# Refining a nanobody against nicotinamide-nucleotide adenylyltransferase

The surface this nanobody covered was made mostly of helices and the loops beside them, with exposed hydrophobic side chains lying among charged ones. It belonged to nicotinamide-nucleotide adenylyltransferase, an enzyme of NAD synthesis, here from the TACK group of archaea. All structures and outcomes below were computed, and none has been checked by experiment.

Target sequence: MRGLMMGRFQPFHLGHLKLAEQILKECDEVIIAITSSQFNYLEKDPFTAGERIEMIHNSLKDISIDMSKIFVVSLENQFNVATWASYLKSALPHFDKVYSGNDYVSMLLSDSGIHVVKPVFLDRTKFNATKIRNMIILNENWKDFVPNAVYELLIKINAKNRLTVISKTDTKPTEH

Starting nanobody: EVQLVESGGGLVQAGGSLRLSCVASGITDDLWYMAWYRQPPGNERDWVATIFSLKIEYADSVKGRFTVSRDNAKNTLYLQMNSLEPEDTATYYCWDKLRQIWGQGTLVTVSS

This is the structural model for those sequences.
Amino acid sequence: MRGLMMGRFQPFHLGHLKLAEQILKECDEVIIAITSSQFNYLEKDPFTAGERIEMIHNSLKDISIDMSKIFVVSLENQFNVATWASYLKSALPHFDKVYSGNDYVSMLLSDSGIHVVKPVFLDRTKFNATKIRNMIILNENWKDFVPNAVYELLIKINAKNRLTVISKTDTKPTEH
Amino acid sequence: EVQLVESGGGLVQAGGSLRLSCVASGITDDLWYMAWYRQPPGNERDWVATIFSLKIEYADSVKGRFTVSRDNAKNTLYLQMNSLEPEDTATYYCWDKLRQIWGQGTLVTVSS
């Protein structure tokens, strides 16, 4: 039994880590798929796919998860929503069910015959990547909302400066 | 809604033992990321111990004397306190980090 979770992970936070562990209690393995993997250094997508992979990998390793049960995979955005389920089946390892609290995602996948499970306890008011990014810019207590491995990475790459510069920039280098 | 209630505090002589409990109500999953803190009289809250998934960590001042455990069937976090010293006198709080909630605390007094 293999479960799938998907997200931008901008950044990976404790709500994401809890969901990954929930999946491993209910399944033998988990696929953690990084969506919008081609985007980085943007206001909504400031961290690279490589940085996000490091966040996920090190956070799971730090709590002594058996890493042989983990797949970390990147997904690019797809323009045609109607073919999105076929894209997932092609781009990802085999999965038996998807964990998503997003009603739109659930509808799209269920319409394609994919089994969708709703996560147990996801407090989106406290664990929200946009709020965490804003707390970083404002030097608020964001450490409490992310795994220690994510905290250490974001300090190392000077995430506050990156986010601050991005938020002040009107022009994107590769915008189309 | 989720609430945390500590119990098991009281008066104990130095060298004695106490077992604190923190019962969580309104929870539909496991106690995943929990901590014990203590607040000595007239001081700020100090970290005591953390249980995070399968990982347990202790403050240096309590290592070897205190043990954290949990019983998910009862939604209860425990703190076993052995070899108590007068400096362990404090109000002890449990903390659920994922849900960002505190208990009301239980007073431990260690007399010499």

Residues are numbered sequentially along each chain, without an antibody numbering scheme. In the starting model, the binder's CDR1 lay along the target helix bearing Leu14, Leu17, Lys18, Glu21 and Lys25. CDR2 reached the target's Ile63, and CDR3 extended to its Lys126, Phe127, Asp144 and Phe145. Each step was made on the running best and compared with it.

## Step 1: aspartate 29 to tryptophan, serine 53 to tyrosine

Together, these replacements were predicted to be damaging. The binder's Asp29, in CDR1, had rested against the target's Val120, while Ser53, in CDR2, had hydrogen-bonded to the target's Glu21. The variant could not be placed reliably. Either aromatic ring may have been too bulky for its site, and the starting design remained the running best.

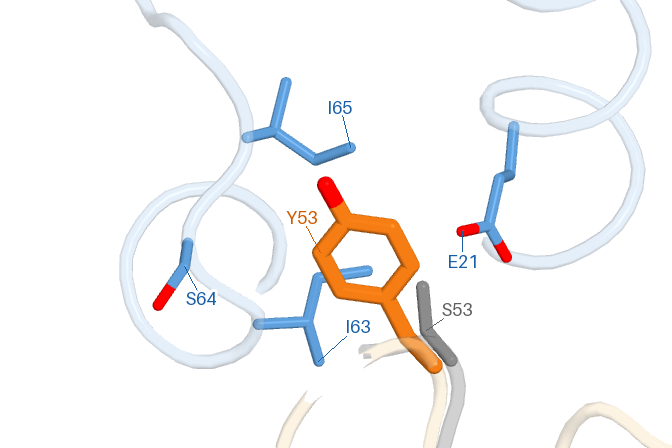
Serine 53 to tyrosine, overlaid on the earlier pose near target Glu21, Ile63 and Ser64, with the old side chain gray, the new one orange and target residues blue. Dashes in these pictures mark polar contacts in a single prediction; the text follows the consensus of the predictions, so the two can differ.

## Step 2: isoleucine 27 to leucine, leucine 98 to aspartate

The prediction for this pair was damaging. The binder's Ile27, in CDR1, had no lasting contact, but Leu98, in CDR3, had nestled among the target's Leu14, Lys18 and Phe127. No dependable pose emerged, and the pair was dropped. A carboxylate in that largely nonpolar site was the likelier cause, though it was not tested alone.

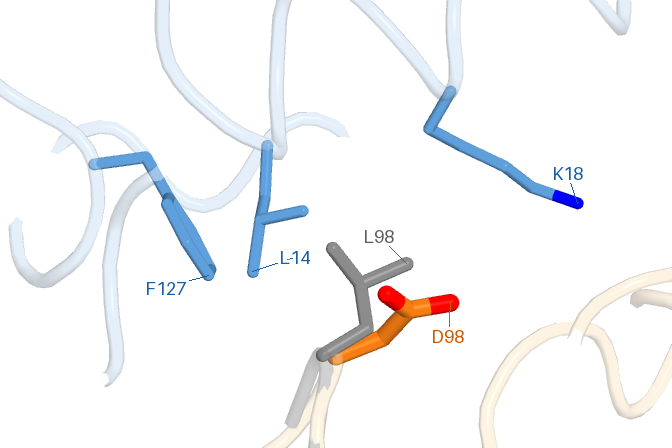
Leucine 98 to aspartate, overlaid on the earlier pose beside target Leu14, Lys18 and Phe127.

## Step 3: lysine 55 to arginine

This CDR2 replacement was predicted to be tolerated, with little change either way. The binder's Lys55 had only grazed the target's Asp62, whereas arginine hydrogen-bonded to that residue's backbone. Meanwhile the binder's Leu98 lost contact with the target's Leu14, perhaps cancelling the gain. Lysine stayed.

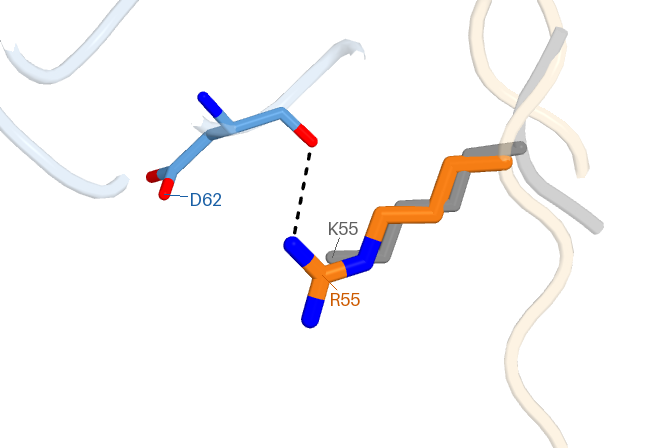
Lysine 55 to arginine beside target Asp62.

## Step 4: isoleucine 27 to valine, leucine 98 to glutamate

These replacements were predicted to be damaging, and neither was kept. The binder's Ile27 had no steady contact to lose, and the variant gave no trustworthy pose. Glutamate is longer than aspartate, but it would still have brought a charge to where leucine had met the target's Leu14 and Phe127.

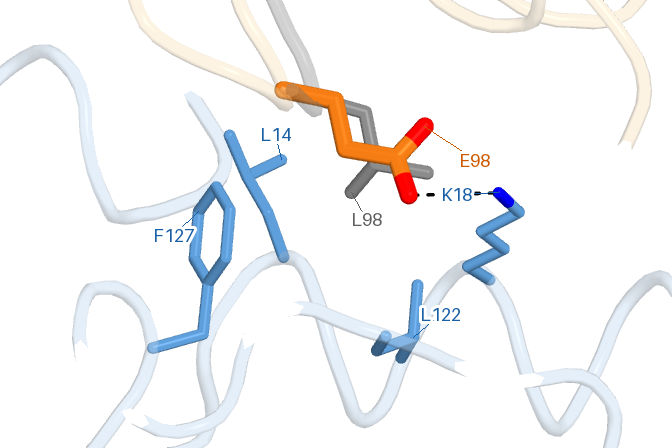
Leucine 98 to glutamate with target Leu14, Lys18, Leu122 and Phe127.

## Step 5: leucine 98 to arginine, glutamine 100 to lysine

A damaging effect was predicted for this CDR3 pair. The binder's Leu98 and Gln100 had lain against the target's Lys18 and Lys126, respectively, as well as its Phe127 and Phe145. The variant found no convincing placement and was discarded. Added positive charge near those lysines could have been repelled, but the two effects could not be separated.

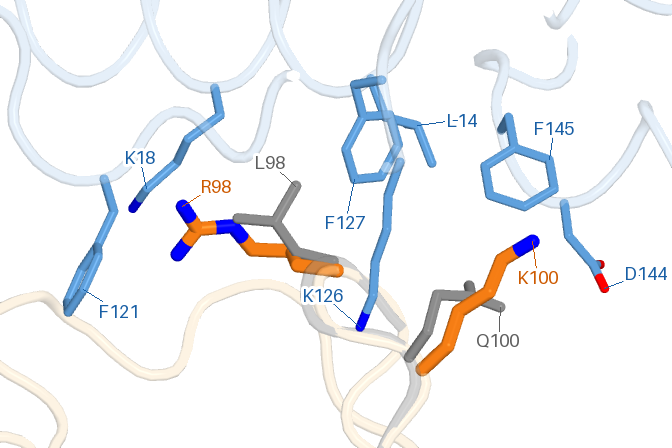
Leucine 98 to arginine and glutamine 100 to lysine, overlaid on the earlier pose near target Leu14, Lys18, Lys126, Phe127 and Phe145.

## Step 6: lysine 97 to isoleucine, glutamine 100 to methionine

This combination was predicted to be advantageous and became the running best. The binder's Ile97 kept contact with the target's Leu14 but gave up the lysine's salt bridge to target Asp144. Met100 retained the glutamine's contacts with the target's Lys126 and Phe145 and added Phe127 and Lys131. Nonpolar side chains seemed to suit this patch, although neither could be credited alone.

The pose also shifted. The binder's Leu31 gained a backbone hydrogen bond to the target's Lys18 and settled against its Glu21 and Gln22. The binder's Trp32 lost its contacts with target Leu17 and Lys18 and its hydrogen bond to Glu21.

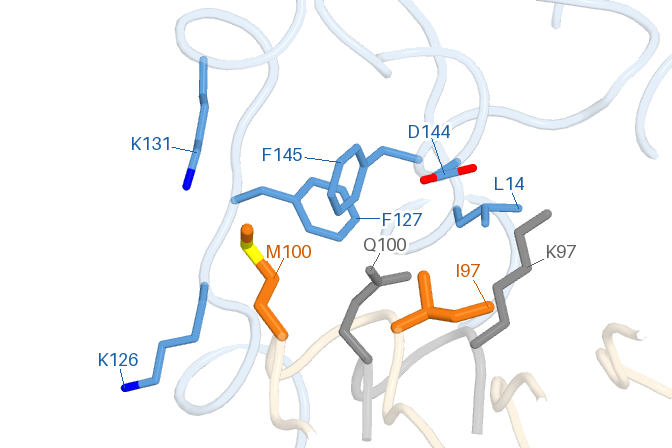
Lysine 97 to isoleucine and glutamine 100 to methionine with target Leu14, Lys126, Phe127, Lys131, Asp144 and Phe145.

## Step 7: leucine 98 to arginine

On its own, this replacement was predicted to be severely damaging. In the shifted pose, the binder's Leu98 was surrounded by the target's Leu14, Gly15, Lys18, Phe121, Thr125 and Phe127, with a main-chain hydrogen bond to Lys126. Arginine left no reliable pose, so leucine stayed. With the acidic variants, this suggested a pocket unsuited to charge of either sign.

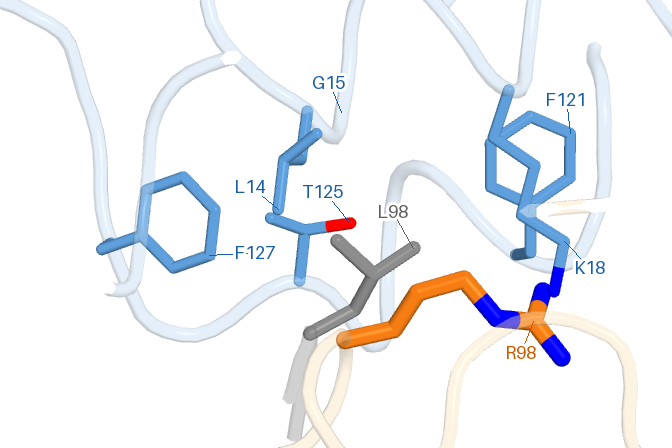
Leucine 98 to arginine, overlaid on the earlier pose among target Leu14, Gly15, Lys18, Phe121, Thr125 and Phe127.

## Step 8: aspartate 30 to glutamate

This CDR1 replacement was predicted to be highly damaging and was rejected. The binder's Asp30 had formed a salt bridge with the target's Lys25. Glutamate preserved the charge, yet the complex could not be modelled with confidence. The contacts did not explain so large an effect, though aspartate's shorter reach or its influence on loop shape may have mattered.

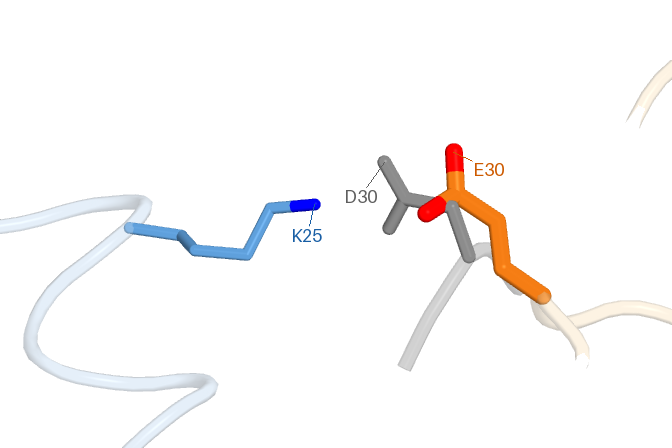
Aspartate 30 to glutamate, overlaid on the earlier pose beside target Lys25.

## Step 9: tyrosine 33 to arginine, arginine 99 to glutamate

The pair was predicted to be severely damaging. The binder's Tyr33, in CDR1, had lain against the target's Leu14, Leu17 and Lys18, hydrogen-bonding to Glu21 and the Lys18 backbone. The binder's Arg99, in CDR3, had sat close to the like-charged target Arg124. Glutamate might have relieved that repulsion, but with the tyrosine also gone no credible pose remained, and both were dropped.

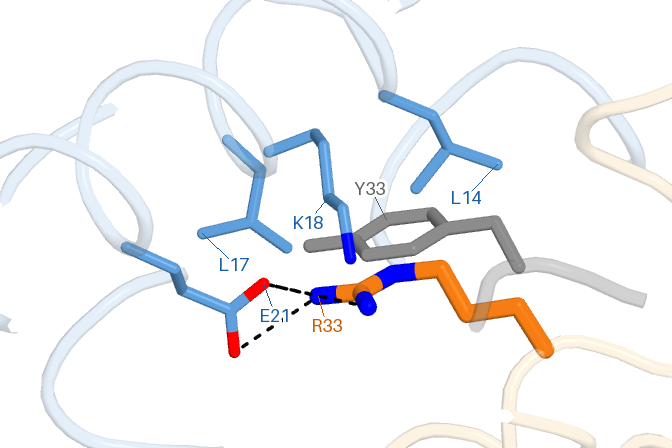
Tyrosine 33 to arginine with target Leu14, Leu17, Lys18 and Glu21.

## Step 10: phenylalanine 52 to tyrosine

Adding this hydroxyl in CDR2 was predicted to be advantageous, and the variant became the running best. The binder's Phe52 had been touching the target's Leu17. Tyrosine also reached target Leu14 and Ile63 and hydrogen-bonded to the Asn148 backbone, while the binder's Ser53 gained contact with Ile63. The new bond probably anchored the ring over these aliphatic side chains.

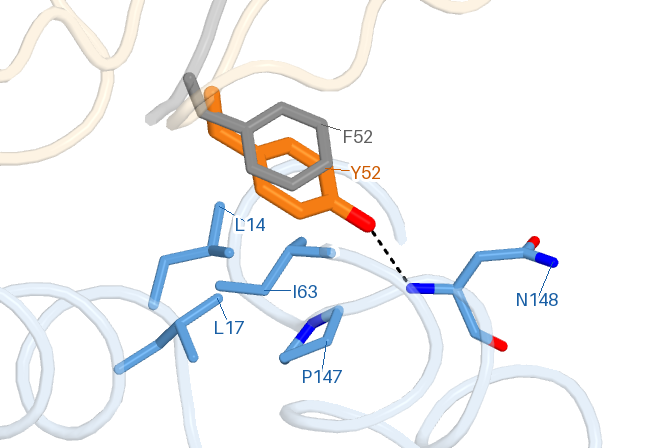
Phenylalanine 52 to tyrosine with target Leu14, Leu17, Ile63, Pro147 and Asn148.

## Step 11: leucine 31 to phenylalanine

This CDR1 replacement was predicted to be tolerated, leaving the running best unchanged. Phenylalanine kept the backbone hydrogen bond to the target's Lys18 and the contact with Glu21, but lost leucine's packing against Lys18, Gln22 and Lys25. The binder's Lys55 and Leu98 also lost touch with target Ile63 and Gly15, respectively. In apparent compensation, the binder's framework Tyr37 engaged target Asn141 and Asp144, and its Tyr52 reached target Pro147.

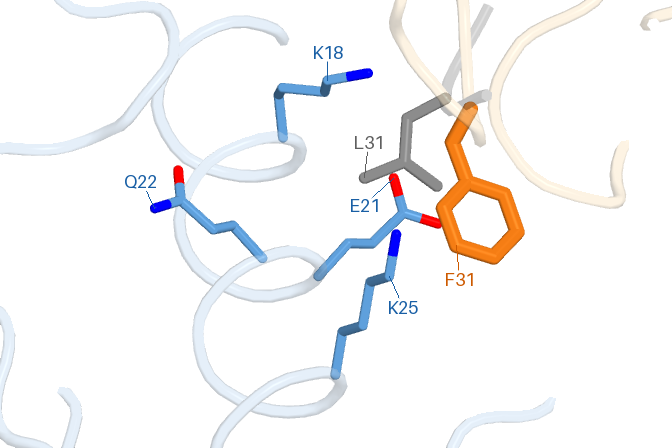
Leucine 31 to phenylalanine with target Lys18, Glu21, Gln22 and Lys25.

## Step 12: tyrosine 33 to arginine

Taken alone, this replacement was predicted to be highly damaging, and tyrosine stayed. The binder's Tyr33 had covered the target's Leu14 and Lys18 while hydrogen-bonding to Glu21 and the Lys18 backbone. The arginine variant had no dependable pose. Arginine can donate hydrogen bonds, but presumably could not reproduce the geometry of a hydroxyl on a rigid ring.

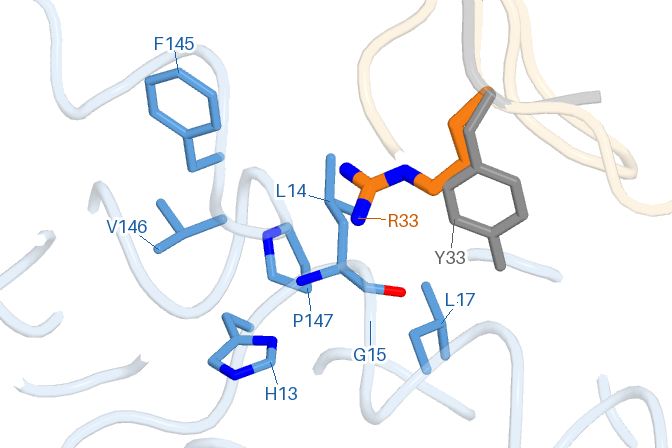
Tyrosine 33 to arginine, overlaid on the earlier pose near target Leu14, Gly15, Leu17, Phe145 and Pro147.

## Step 13: tyrosine 33 to phenylalanine

Removing the hydroxyl was predicted to be severely damaging. The ring still lay against the target's Leu14 and Lys18, but the hydrogen bonds to Glu21 and the Lys18 backbone disappeared. The binder's Leu31 also lost its packing against target Lys18, Gln22 and Lys25. The hydroxyl therefore appeared to hold CDR1 in register along the helix, and tyrosine was retained.

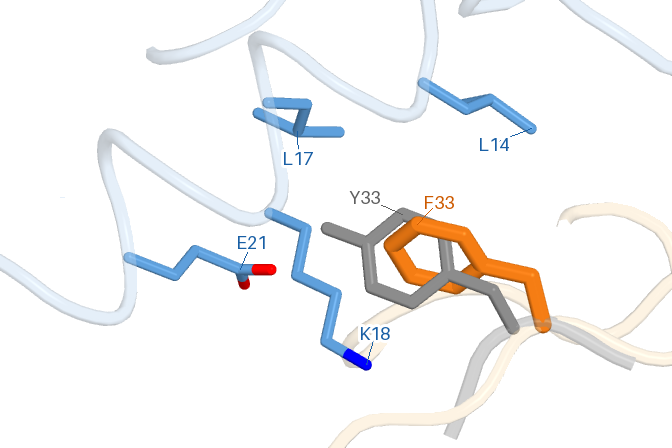
Tyrosine 33 to phenylalanine with target Leu14, Leu17, Lys18 and Glu21.

## Step 14: aspartate 30 to threonine, leucine 98 to aspartate

These replacements were predicted to be highly damaging and were discarded. Threonine could not preserve the salt bridge to the target's Lys25, and aspartate brought charge to leucine's site among target Leu14, Gly15, Lys18 and Phe127. No reliable placement was found. Both positions had already proved sensitive, so either could have been responsible.

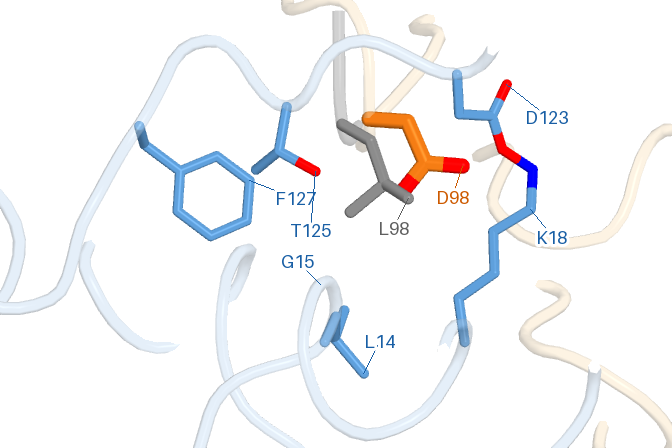
Leucine 98 to aspartate, overlaid on the earlier pose near target Leu14, Gly15, Lys18 and Phe127.

## Step 15: serine 53 to aspartate, arginine 99 to aspartate

The prediction here was severely damaging, and neither replacement was kept. The binder's Ser53 had hydrogen-bonded to the target's Glu21 and touched Ile63, while its Arg99 lay near the positive target Lys18. The variant could not be positioned convincingly. Repulsion between the binder's Asp53 and target Glu21 was a plausible cause, which may have masked any benefit at position 99.

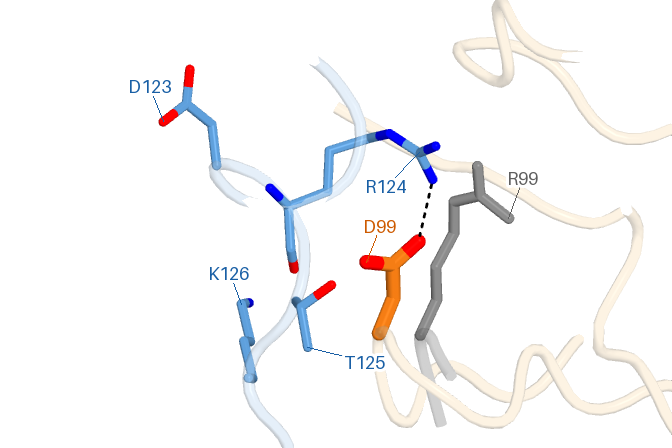
Arginine 99 to aspartate with target Asp123, Arg124, Thr125 and Lys126.

## Step 16: threonine 28 to proline, arginine 99 to tyrosine

This pair was predicted to be advantageous and became the running best. In CDR1, threonine had made no persistent contact, whereas proline met the target's Val120 and may have stiffened the loop. Tyrosine removed a positive charge near the target's Lys18 and rested against its Phe121 and Arg124. The binder's Lys55 lost its packing against target Ile63. Either replacement, or both, could have supplied the gain.

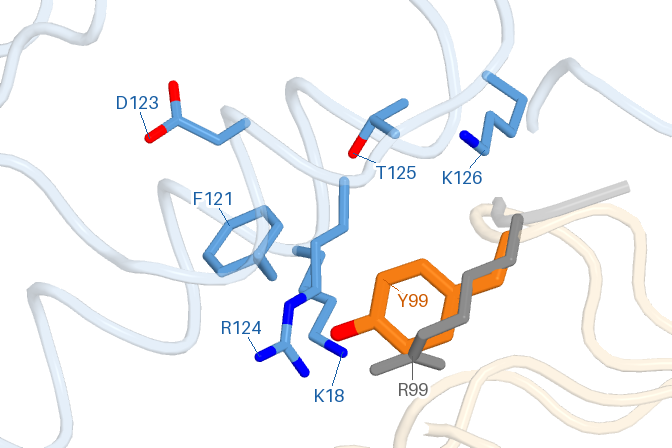
Arginine 99 to tyrosine with target Lys18, Phe121, Arg124 and Lys126.

## Step 17: lysine 55 to valine

Valine was predicted to be advantageous and was carried into the running best. Like the lysine, it only brushed the target's Asp62 and Ile63, so the contacts did not explain the improvement. A beta-branched side chain may have steadied the binder's CDR2, but that remained conjecture.

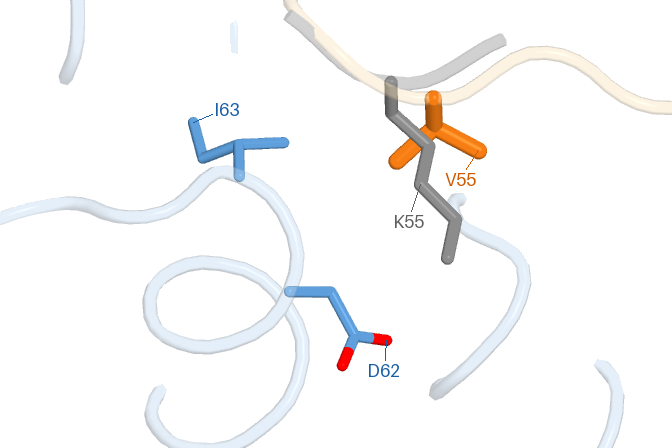
Lysine 55 to valine beside target Asp62 and Ile63.

## Step 18: tyrosine 52 to valine, leucine 54 to glycine

These CDR2 replacements were predicted to be damaging and were not adopted. The binder's Tyr52 had covered the target's Leu14, Leu17, Ile63 and Pro147 and hydrogen-bonded to the Asn148 backbone. Valine lost that bond and only skimmed the aliphatic residues. Glycine gave up leucine's faint contact with target Ile63 and Ser64. Losing the tyrosine probably mattered more, though added flexibility from glycine could have contributed.

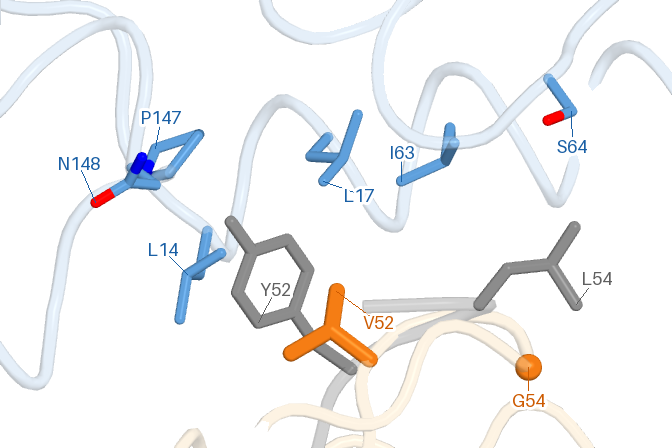
Tyrosine 52 to valine and leucine 54 to glycine with target Leu14, Leu17, Ile63, Ser64, Pro147 and Asn148.

## The overall best design

The best design came from step 17 and carried Pro28, Tyr52, Val55, Ile97, Tyr99 and Met100. Its interface was modelled with confidence and predicted to be far better than the starting one.

Final nanobody: EVQLVESGGGLVQAGGSLRLSCVASGIPDDLWYMAWYRQPPGNERDWVATIYSLVIEYADSVKGRFTVSRDNAKNTLYLQMNSLEPEDTATYYCWDILYMIWGQGTLVTVSS

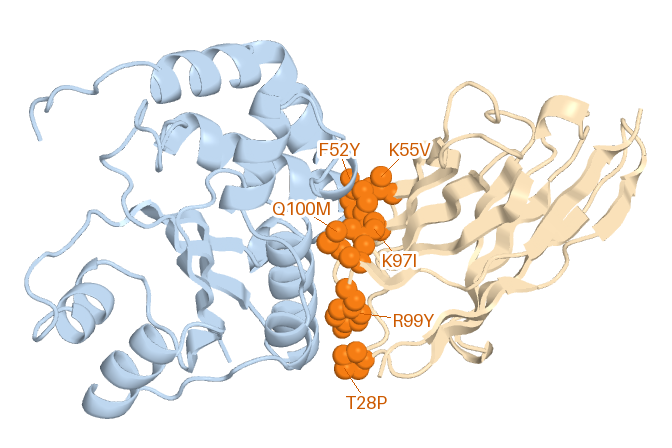
The whole final complex, with the target pale blue, the binder pale orange and side chains that differ from the start as orange spheres.

## What this target wants from a binder

The predictions favored nonpolar cover around the target's Leu14, secured by well-placed hydrogen bonds. The binder's Leu98 filled the pocket bounded by target Leu14, Phe121 and Phe127. Its Tyr33 needed the hydroxyl that reached target Glu21 and the Lys18 backbone, and its Tyr52 joined hydrophobic contact to a bond with the target's Asn148 backbone. Aspartate was preferred at binder position 30, opposite target Lys25.

The binder's Ile97 with Met100, and Pro28 with Tyr99, were favored as pairs, placing uncharged side chains against the target's Leu14, Val120, Phe121 and Phe145. Binder positions 31 and 55 allowed some variation, with valine preferred at 55.

The predictions argued against charge at binder position 98, arginine or phenylalanine at 33, and even glutamate at 30. Less certainly, since these were tested only in pairs, they discouraged shrinking Tyr52 or replacing Ser53 with a bulky or acidic residue.